# Mutating an antibody against a charged, helical face of chorismate mutase

A protein surface that mixes acids, bases and small hydrophobic patches poses an awkward chemical problem. A binder has to cover the nonpolar parts while finding partners for the charges, and a side chain that suits one neighbour may repel the next. The site here, formed by helices and loops of chorismate mutase from Nocardiopsis, was such a surface, and the binder was an antibody Fv. All structures and binding effects below were model predictions, and experiments might show something different.

Target sequence, possibly one domain of the protein: MNPVLRAVRGGTGVAGDTREAIAAATLAMVRGVLDRNGLSPADVACLWFTVTPDLTADVPPLVLREHRLLDDVPALCAAEPVWDGAPRRTVRVMALARVEPGHEVRHVYLDGATRDRP

Starting antibody: VH: QVQLQQSGPGLVKPSQTLSLTCGISGDSVTSSGSYWNWLRQSPSRGLEWLGRTFYVEQWFNDYAVSMKSRITINPDTSRNQFSLQLNSVTPEDTAVYYCARIHHERGEGTDTETIVWGRGTLVTVSS VL: QSVLTQPPSASGTPGQRVTISCSGSSSNIGKSDVNWYQQVPGKPPKLLIYYDKNRASGVSDRFSGSKSGTSASLAISGLQSEDEADYYCEAFDSRIGDFVFGGGTKLTVL

Predicted complex (target, then binder):
């Protein structure tokens, strides 16, 4: 059977606006997407990130390159919209990945990181 | 001045677990930008990267796809070392095993990379 | 059979220039950076070149790396007897999902 393309989403809160906090959050989220869906790096076709405007110390695609995680996968990063209900200090990802037909996609939302952060 | 000191048994029986340790002097196992790697080299398979551990506010591991089901790499901050465990070994796992510190620094224009290697440990898997 | 193909041997005389090739594919060298390593018998490998063409700290400017398409090259100018060693190329392969090494080239200085 030929693999099919499916989108896998992730989101996480970030402890603060520092390179280290953005890196830790990005790595945990992206690894979670791979692990929970049984994906290898070869299965990922592209990545789309968003960051909230209050995160300025680094960007997720540069984190991936620095840590050699999916660093040959095309990635873009955009700002999240500012609106009345928008969360603070948040990183999100949309990964387009090759999966076996019938695979039940498992989206990744890291607990506490998106809801409990100050 | 970073140095790595490998230790562990050189003979392991088939189906058992291979265990090696790499001690670190001149750097910390939690140091920013440092990645703690295991590799091996044999005449039949050549050089192979096995995996790494590194610290960015938490520990992360990366393992070679071929090894992922059998390998564990653990840091030990109190002893400033990191270890390799490879389960269910066969004679095909006979090789010289190396630990290595790969250090990346983000620079203006060009990032830099340096590597420090352990001396290597020959591990023979035989009955 | 290595994913990256290197000639098994190369030779030159002192002062000459020698090149060592590394042939790959669009899934490795064509998309990923190439590293080069020198290994003197009985010692661990030593990083010579990273990111295709950057010399590692302490490596002579006699060593240079280049890449074109799916092939990479290590050049050694002003060949010296201490350059006699094995040389390996390395890249990440996106199809396999692992770092892959060439089979190595044994350089003899005549």
């Amino acid at each position: 059977m030929n693999p099919v393309l499916r989108a896998v989403r992730g989101g996480t809160g970030v402890a603060g606006d520092t390179r280290e906090a953005i890196a830790a959050a990005t790595l945990a989220m992206v690894r979670g997407v791979l692990d929970r869906n049984g994906l290898s790096p070869a299965d990922v076709a592209c990545l789309w990130f968003t960051v909230t405007p209050d995160l300025t110390a680094d960007v997720p695609p540069l984190v991936l390159r620095e840590h050699r995680l999916l660093d040959d996968v095309p990635a873009l990063c955009a700002a999240e919209p500012v609106w009345d209900g928008a969360p603070r200090r948040t990183v999100r990802v949309m990964a387009l990945a090759r999966v076996e037909p019938g695979h039940e996609v498992r989206h990744v939302y890291l607990d506490g990181a998106t809801r409990d952060r100050p | 001045q970073v140095q790595l000191q490998q230790s562990g048994p050189g003979l392991v029986k088939p189906s058992q677990t291979l265990s090696l340790t790499c001690g670190i002097s001149g750097d910390s196992v939690t140091s920013s930008g440092s990645y703690w790697n295991w590799l091996r080299q044999s005449p039949s398979r050549g050089l192979e990267w096995l995996g790494r551990t590194f610290y960015v506010e938490q520990w992360f591991n990366d393992y070679a796809v071929s090894m992922k089901s059998r390998i564990t790499i653990n840091p030990d901050t109190s002893r400033n070392q990191f270890s390799l465990q490879l389960n269910s070994v066969t004679p095909e796992d006979t090789a010289v095993y190396y630990c290595a510190r790969i250090h990346h620094e983000r620079g203006e224009g060009t990032d830099t990379e340096t590597i420090v290697w352990g001396r290597g440990t020959l591990v023979t898997v035989s009955s | 059979q290595s994913v990256l193909t290197q000639p098994p041997s190369a030779s030159g005389t002192p002062g000459q220039r020698v090149t060592i090739s590394c042939s790959g594919s669009s899934s490795n060298i064509g998309k990923s950076d190439v590293n080069w390593y020198q290994q003197v018998p009985g010692k661990p490998p030593k990083l010579l070149i990273y990111y295709d063409k950057n010399r590692a700290s302490g490596v002579s400017d006699r060593f240079s790396g280049s890449k074109s398409g799916t092939s990479a090259s290590l050049a050694i100018s002003g060949l010296q007897s201490e350059d006699e060693a094995d040389y390996y190329c390395e890249a990440f392969d996106s199809r396999i999902g692992d770092f892959v090494f060439g089979g190595g080239t044994k350089l003899t200085v005549l």

Numbering runs sequentially along each chain and follows no antibody scheme. Antibody residues are labelled heavy or light.

At the start, heavy F54, V56, E57 and F60 of CDR-H2 lay along the target helix spanning E20 to R31. Heavy Y35 and R52 hydrogen-bonded around target H67. In CDR-H3, heavy R106 formed salt bridges with target D58 and E66, heavy D111 with target R65, and heavy E113 with target R68.

## Heavy R to Y at position 52 and N to R at position 61

Against the starting design, this pair was predicted to leave the antibody a much poorer binder. Heavy R52 had hydrogen-bonded to the backbone of target H67, despite lying near the like-charged target R31. Heavy N61 had used its own backbone to bond to R31. The variant could not be placed reliably on the target. Tyrosine may have failed to replace arginine's bond, or the new arginine may have repelled R31.

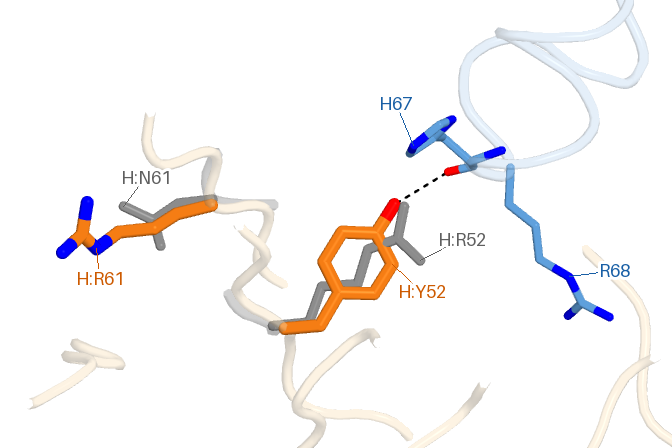
Heavy R52Y and N61R near target H67 and R68, with old side chains in gray, new ones in orange and target residues in blue. Here and below, any dashes link polar atoms that lie close in one sampled model; some don't hold up in repeat predictions, and the text doesn't count them.

## Heavy Y to E at position 35 and H to F at position 104

Per the model, binding moved upward after these mutations, and both were carried forward. Heavy E35 kept a hydrogen bond to target H67, though it gave up tyrosine's packing there and its bond to the backbone of target E66. Heavy F104 rested against E66, whereas the histidine had only grazed target R68. Target R65 exchanged heavy D111 for light D33 as its salt-bridge partner and also met light Y51. The phenyl ring may have added useful packing, but neither mutation was tested alone.

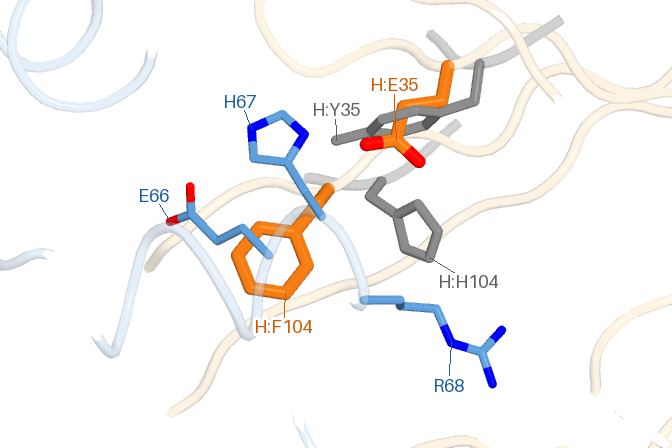
Heavy Y35E and H104F beside target E66, H67 and R68.

## Heavy E to T at position 57, F to P at 60 and N to L at 61, with light F to P at 92

Our model estimated that this set greatly diminished binding. Heavy E57 had touched target E20, A21 and A24, heavy F60 had covered target L27, A28 and R31, and heavy N61 had bonded to R31. None of their replacements held a lasting contact. The antibody adopted a different pose, with light position 92 moving from target P41 and D72 to R115. Proline restricts the backbone and lacks an amide hydrogen, so distorted loops were a plausible cause.

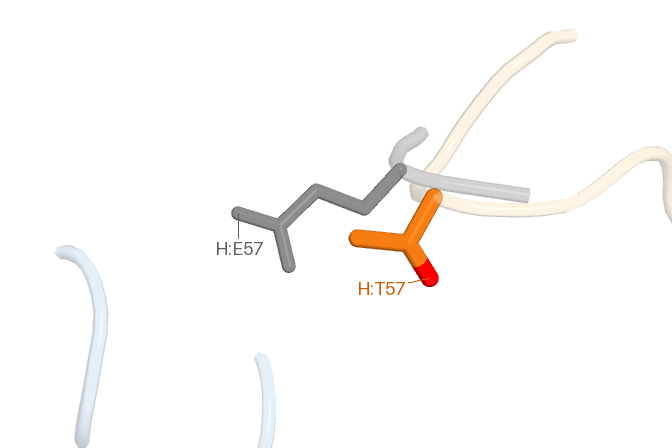
Heavy E57T, with the old binder laid onto the new pose and no target residue close enough to draw.

## Heavy E to Q at position 35 and R to T at position 106

Compared with the best design so far, this variant's predicted binding was judged far worse. Heavy R106 had paired with target D58 and E66 while lying against R19 and L62, and heavy E35 had bonded to target H67. No dependable complex emerged. Glutamine can still form hydrogen bonds, while threonine has neither arginine's reach nor its charge, making position 106 the likelier source of the loss.

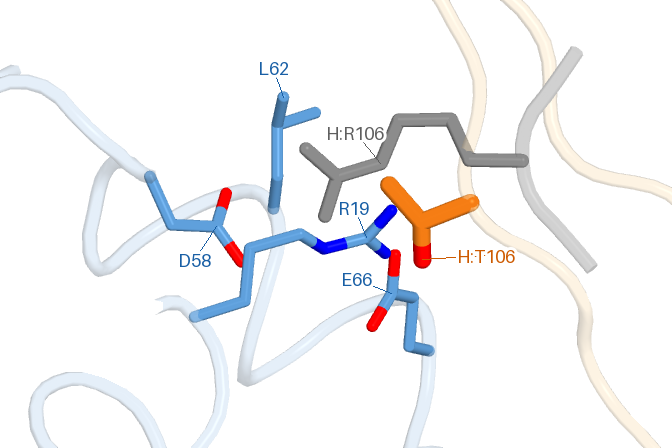
Heavy R106T laid onto the earlier design's pose, with target R19, D58, L62 and E66.

## Heavy E to L at position 57 and D to E at position 111

These mutations were predicted to make a better binder than the best design so far, and both were kept. Heavy L57 covered target E20, A21 and A24 as glutamate had, without its hydrogen bond to the A21 backbone. Leucine plausibly suited the alanine methyl groups and spared E20 an acidic neighbour. Heavy E111, one methylene longer than aspartate, reached target R65 for a salt bridge that D111 no longer made. Either change could have supplied the gain.

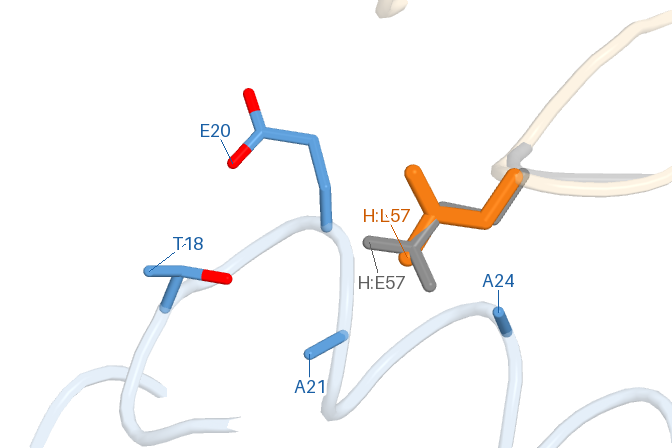
Heavy E57L among target T18, E20, A21 and A24.

## Heavy F to L at position 60, with light F to W at 92

Modelled binding fell sharply relative to the best design so far. Heavy L60 still touched target L27 and R31, and light W92 still touched target P41, so the contacts did not explain the drop. Leucine may have covered the helix less fully than a flat ring, or tryptophan may have been too bulky.

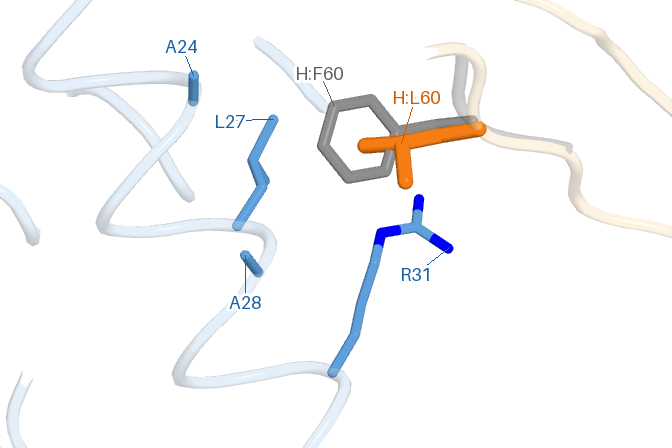
Heavy F60L facing target A24, L27, A28 and R31.

## Heavy R to G at position 52, with light F to Y at 99

The model estimated that this pair severely weakened binding. Glycine removed the side chain that had reached the backbone of target H67, while tyrosine added a hydroxyl to the ring lying against target R68. The resulting pose was too uncertain to interpret. This second setback without heavy R52 suggested that its bond was worth the nearby positive charge.

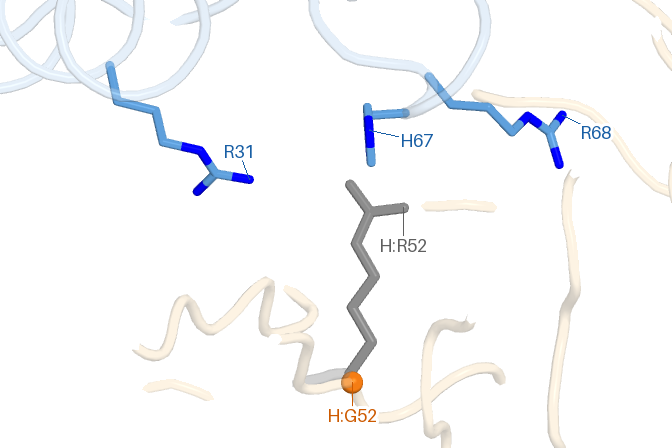
Heavy R52G laid onto the earlier design's pose, with target R31, H67 and R68.

## Heavy L to N at position 57 and R to E at position 106

This variant was judged, by computation, to bind far worse than the best design so far. Heavy L57 had covered the target's alanine patch, and heavy R106 had bridged to target D58 and E66. The model found no convincing placement afterwards. Glutamate at 106 would have faced those acids, and asparagine would have offered a polar amide to a largely nonpolar patch.

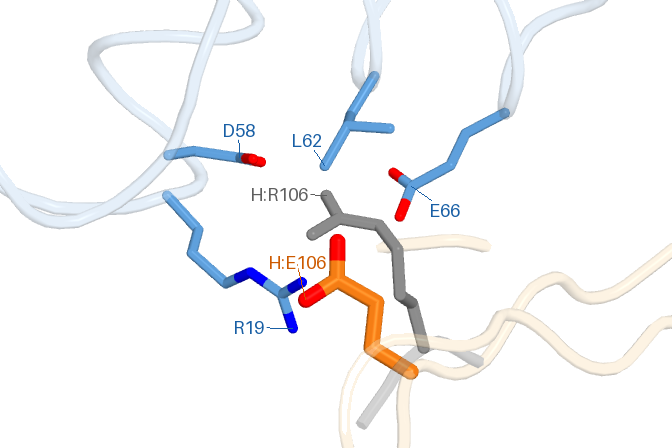
Heavy R106E laid onto the earlier design's pose, with target R19, D58, L62 and E66.

## Heavy F to W at position 54 and L to F at 57, with light Y to S at 51 and F to Y at 99

Together these were predicted to yield a much poorer binder. Heavy W54 hydrogen-bonded to target H67 in place of phenylalanine's packing against L27 and H67, while heavy F57 retained leucine's partners. Light S51 and Y99 only brushed target R65 and R68, against which the earlier rings had lain. The pose shifted, and light K31 stopped packing against target D72. Looser cover of the arginines may have contributed, as may the larger CDR-H2 rings.

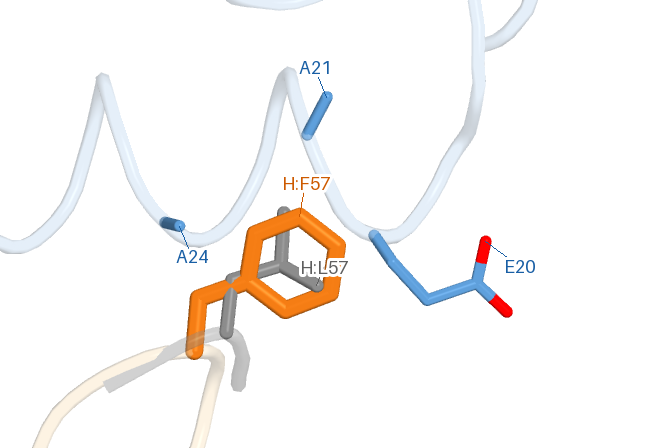
Heavy L57F over target E20, A21 and A24.

## Heavy L to Y at position 57, with light K to N at 31, F to W at 92 and F to E at 99

Per the model, binding moved steeply downward. Heavy Y57 kept leucine's contacts, but light N31 lost lysine's salt bridge to target D72, and light W92 left target P41. Light E99 gained a salt bridge to target R68 while light E90 lost its own, so that bridge merely changed hands. A new hydrogen bond from light S94 to D72 evidently did not compensate for the other changes.

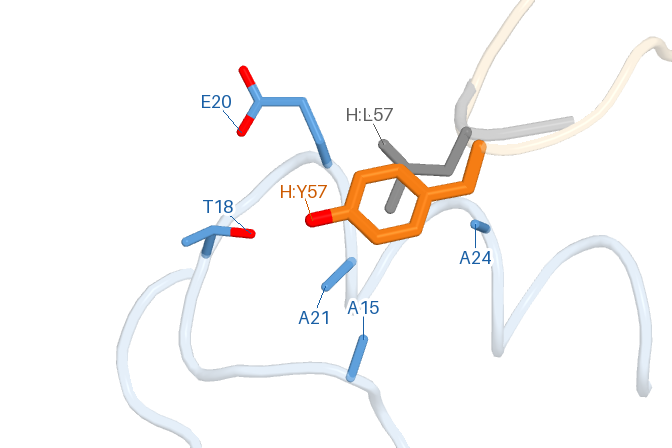
Heavy L57Y near target A15, T18, E20, A21 and A24.

## Heavy R to D at position 106, with light Y to K at 51

Our model estimated a large loss of binding from this pair. Heavy R106 had paired with target D58 and E66, and light Y51 had lain against target R65. The variant had no trustworthy pose. In the previous arrangement, each replacement would have faced its own kind of charge, so repulsion was a reasonable inference.

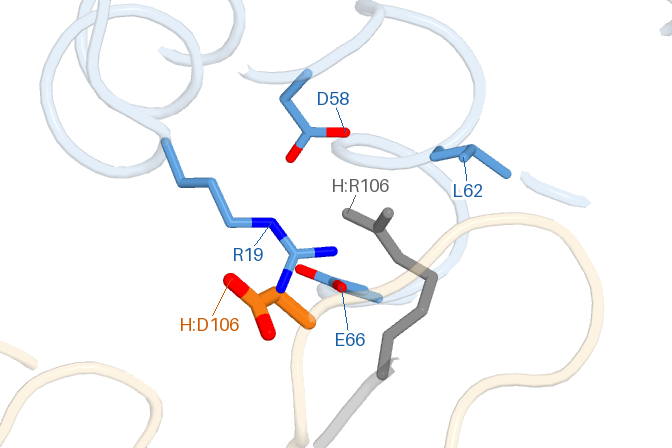
Heavy R106D laid onto the earlier design's pose, with target R19, D58, L62 and E66.

## Heavy R to S at position 52, with light S to R at 94

Set against the best design so far, this variant's computed binding was judged far worse. Serine was probably too short to inherit heavy R52's bond to target H67. Light S94 had only skimmed target A42 and D72, where arginine might have found either a charge partner or too little room. With no reliable pose, those possibilities remained open.

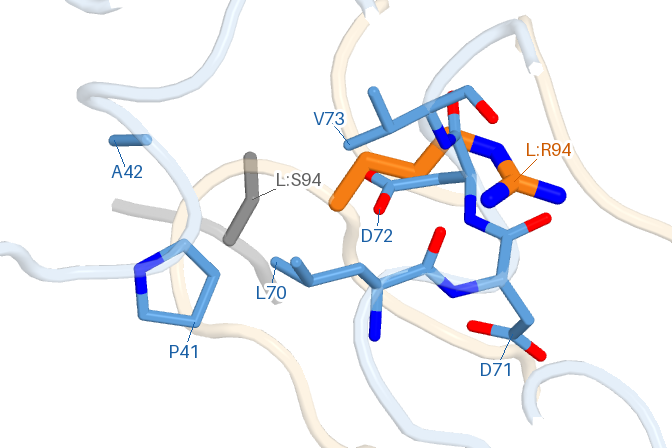
Light S94R laid onto the earlier design's pose, with target P41, A42, L70, D71, D72 and V73.

## Heavy E to I at position 35 and I to A at 115, with light F to S at 92 and I to L at 96

This set was predicted to leave the antibody a better binder, and the whole set was carried forward. Heavy I35 packed against target H67 instead of hydrogen-bonding to it. Light S92 traded contact with target P41 for a hydrogen bond to D71, and light S94 gained one to D72. Small hydroxyl side chains appeared to suit this acidic loop.

Heavy A115 and light L96, like their predecessors, made no persistent target contact. Heavy E111 lost its bridge to target R65 and sat near the like-charged E66, so the predicted gain did not need that bridge.

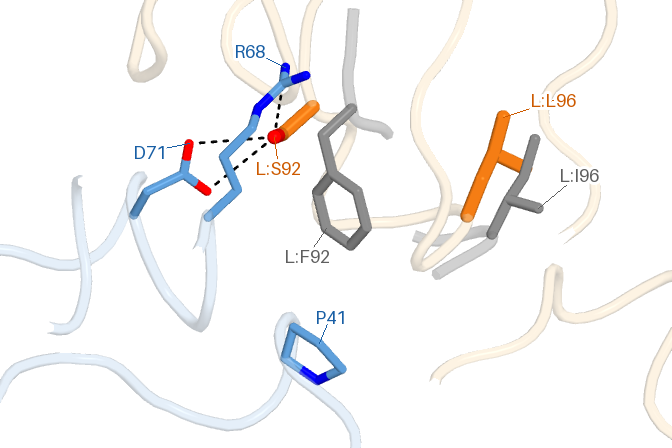
Light F92S and I96L with target P41, R68 and D71.

## Heavy E to Q at position 105, with light A to P at 56

Modelled binding moved neither clearly up nor down, and these mutations were not kept. Neither position held the target before or after, which probably explained the small effect. Heavy E111 no longer lay close to target E66, without apparent benefit.

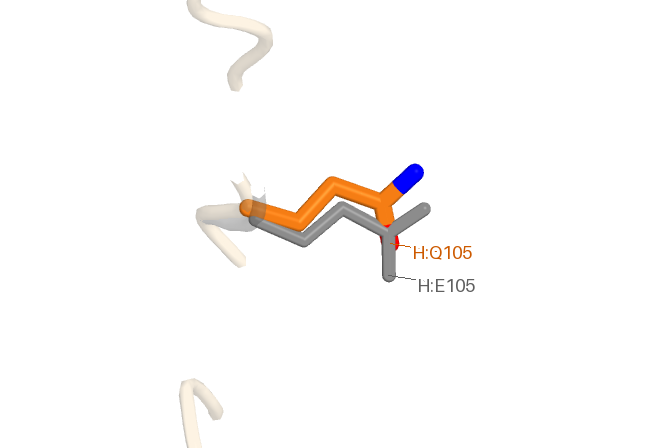
Heavy E105Q, with no target residue close enough to draw.

## The resulting design

The best design overall combined heavy Y35I, E57L, H104F, D111E and I115A with light F92S and I96L. It was predicted to bind far better than the start, with a confidently modelled interface.

Final antibody: VH: QVQLQQSGPGLVKPSQTLSLTCGISGDSVTSSGSIWNWLRQSPSRGLEWLGRTFYVLQWFNDYAVSMKSRITINPDTSRNQFSLQLNSVTPEDTAVYYCARIHFERGEGTETETAVWGRGTLVTVSS VL: QSVLTQPPSASGTPGQRVTISCSGSSSNIGKSDVNWYQQVPGKPPKLLIYYDKNRASGVSDRFSGSKSGTSASLAISGLQSEDEADYYCEASDSRLGDFVFGGGTKLTVL

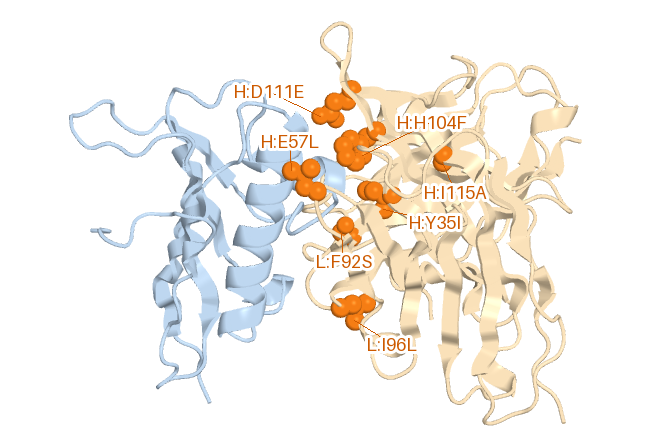
The whole final complex, with the target in pale blue, the binder in pale orange and side chains that differ from the start as orange spheres.

## What the predictions favored at this site

The predictions favored arginine at heavy 52, reaching the backbone of target H67, and at heavy 106, pairing with target D58 and E66. Both sat near target arginines, yet every variant replacing either lost its reliable pose. Mutations always came in groups, so these and the other preferences were inferences.

Along the target's E20 to R31 helix, the preferred design had leucine at heavy 57 and phenylalanine at heavy 60, with heavy D62 paired to R31. Heavy I35, F54 and F104 provided nonpolar cover for target H67 and E66. Target R65 and R68 each met a ring and an acid: light Y51 and D33 for the former, light F99 and E90 for the latter. The acidic loop at target D71 and D72 was best served by serines at light 92 and 94, with light K31 alongside.

The predictions argued against shortening or reversing the charge of the key arginines, and against losing the rings at heavy 60, light 51 or light 99. Variants with an aromatic residue at heavy 57, or tryptophan or proline at light 92, also fared poorly.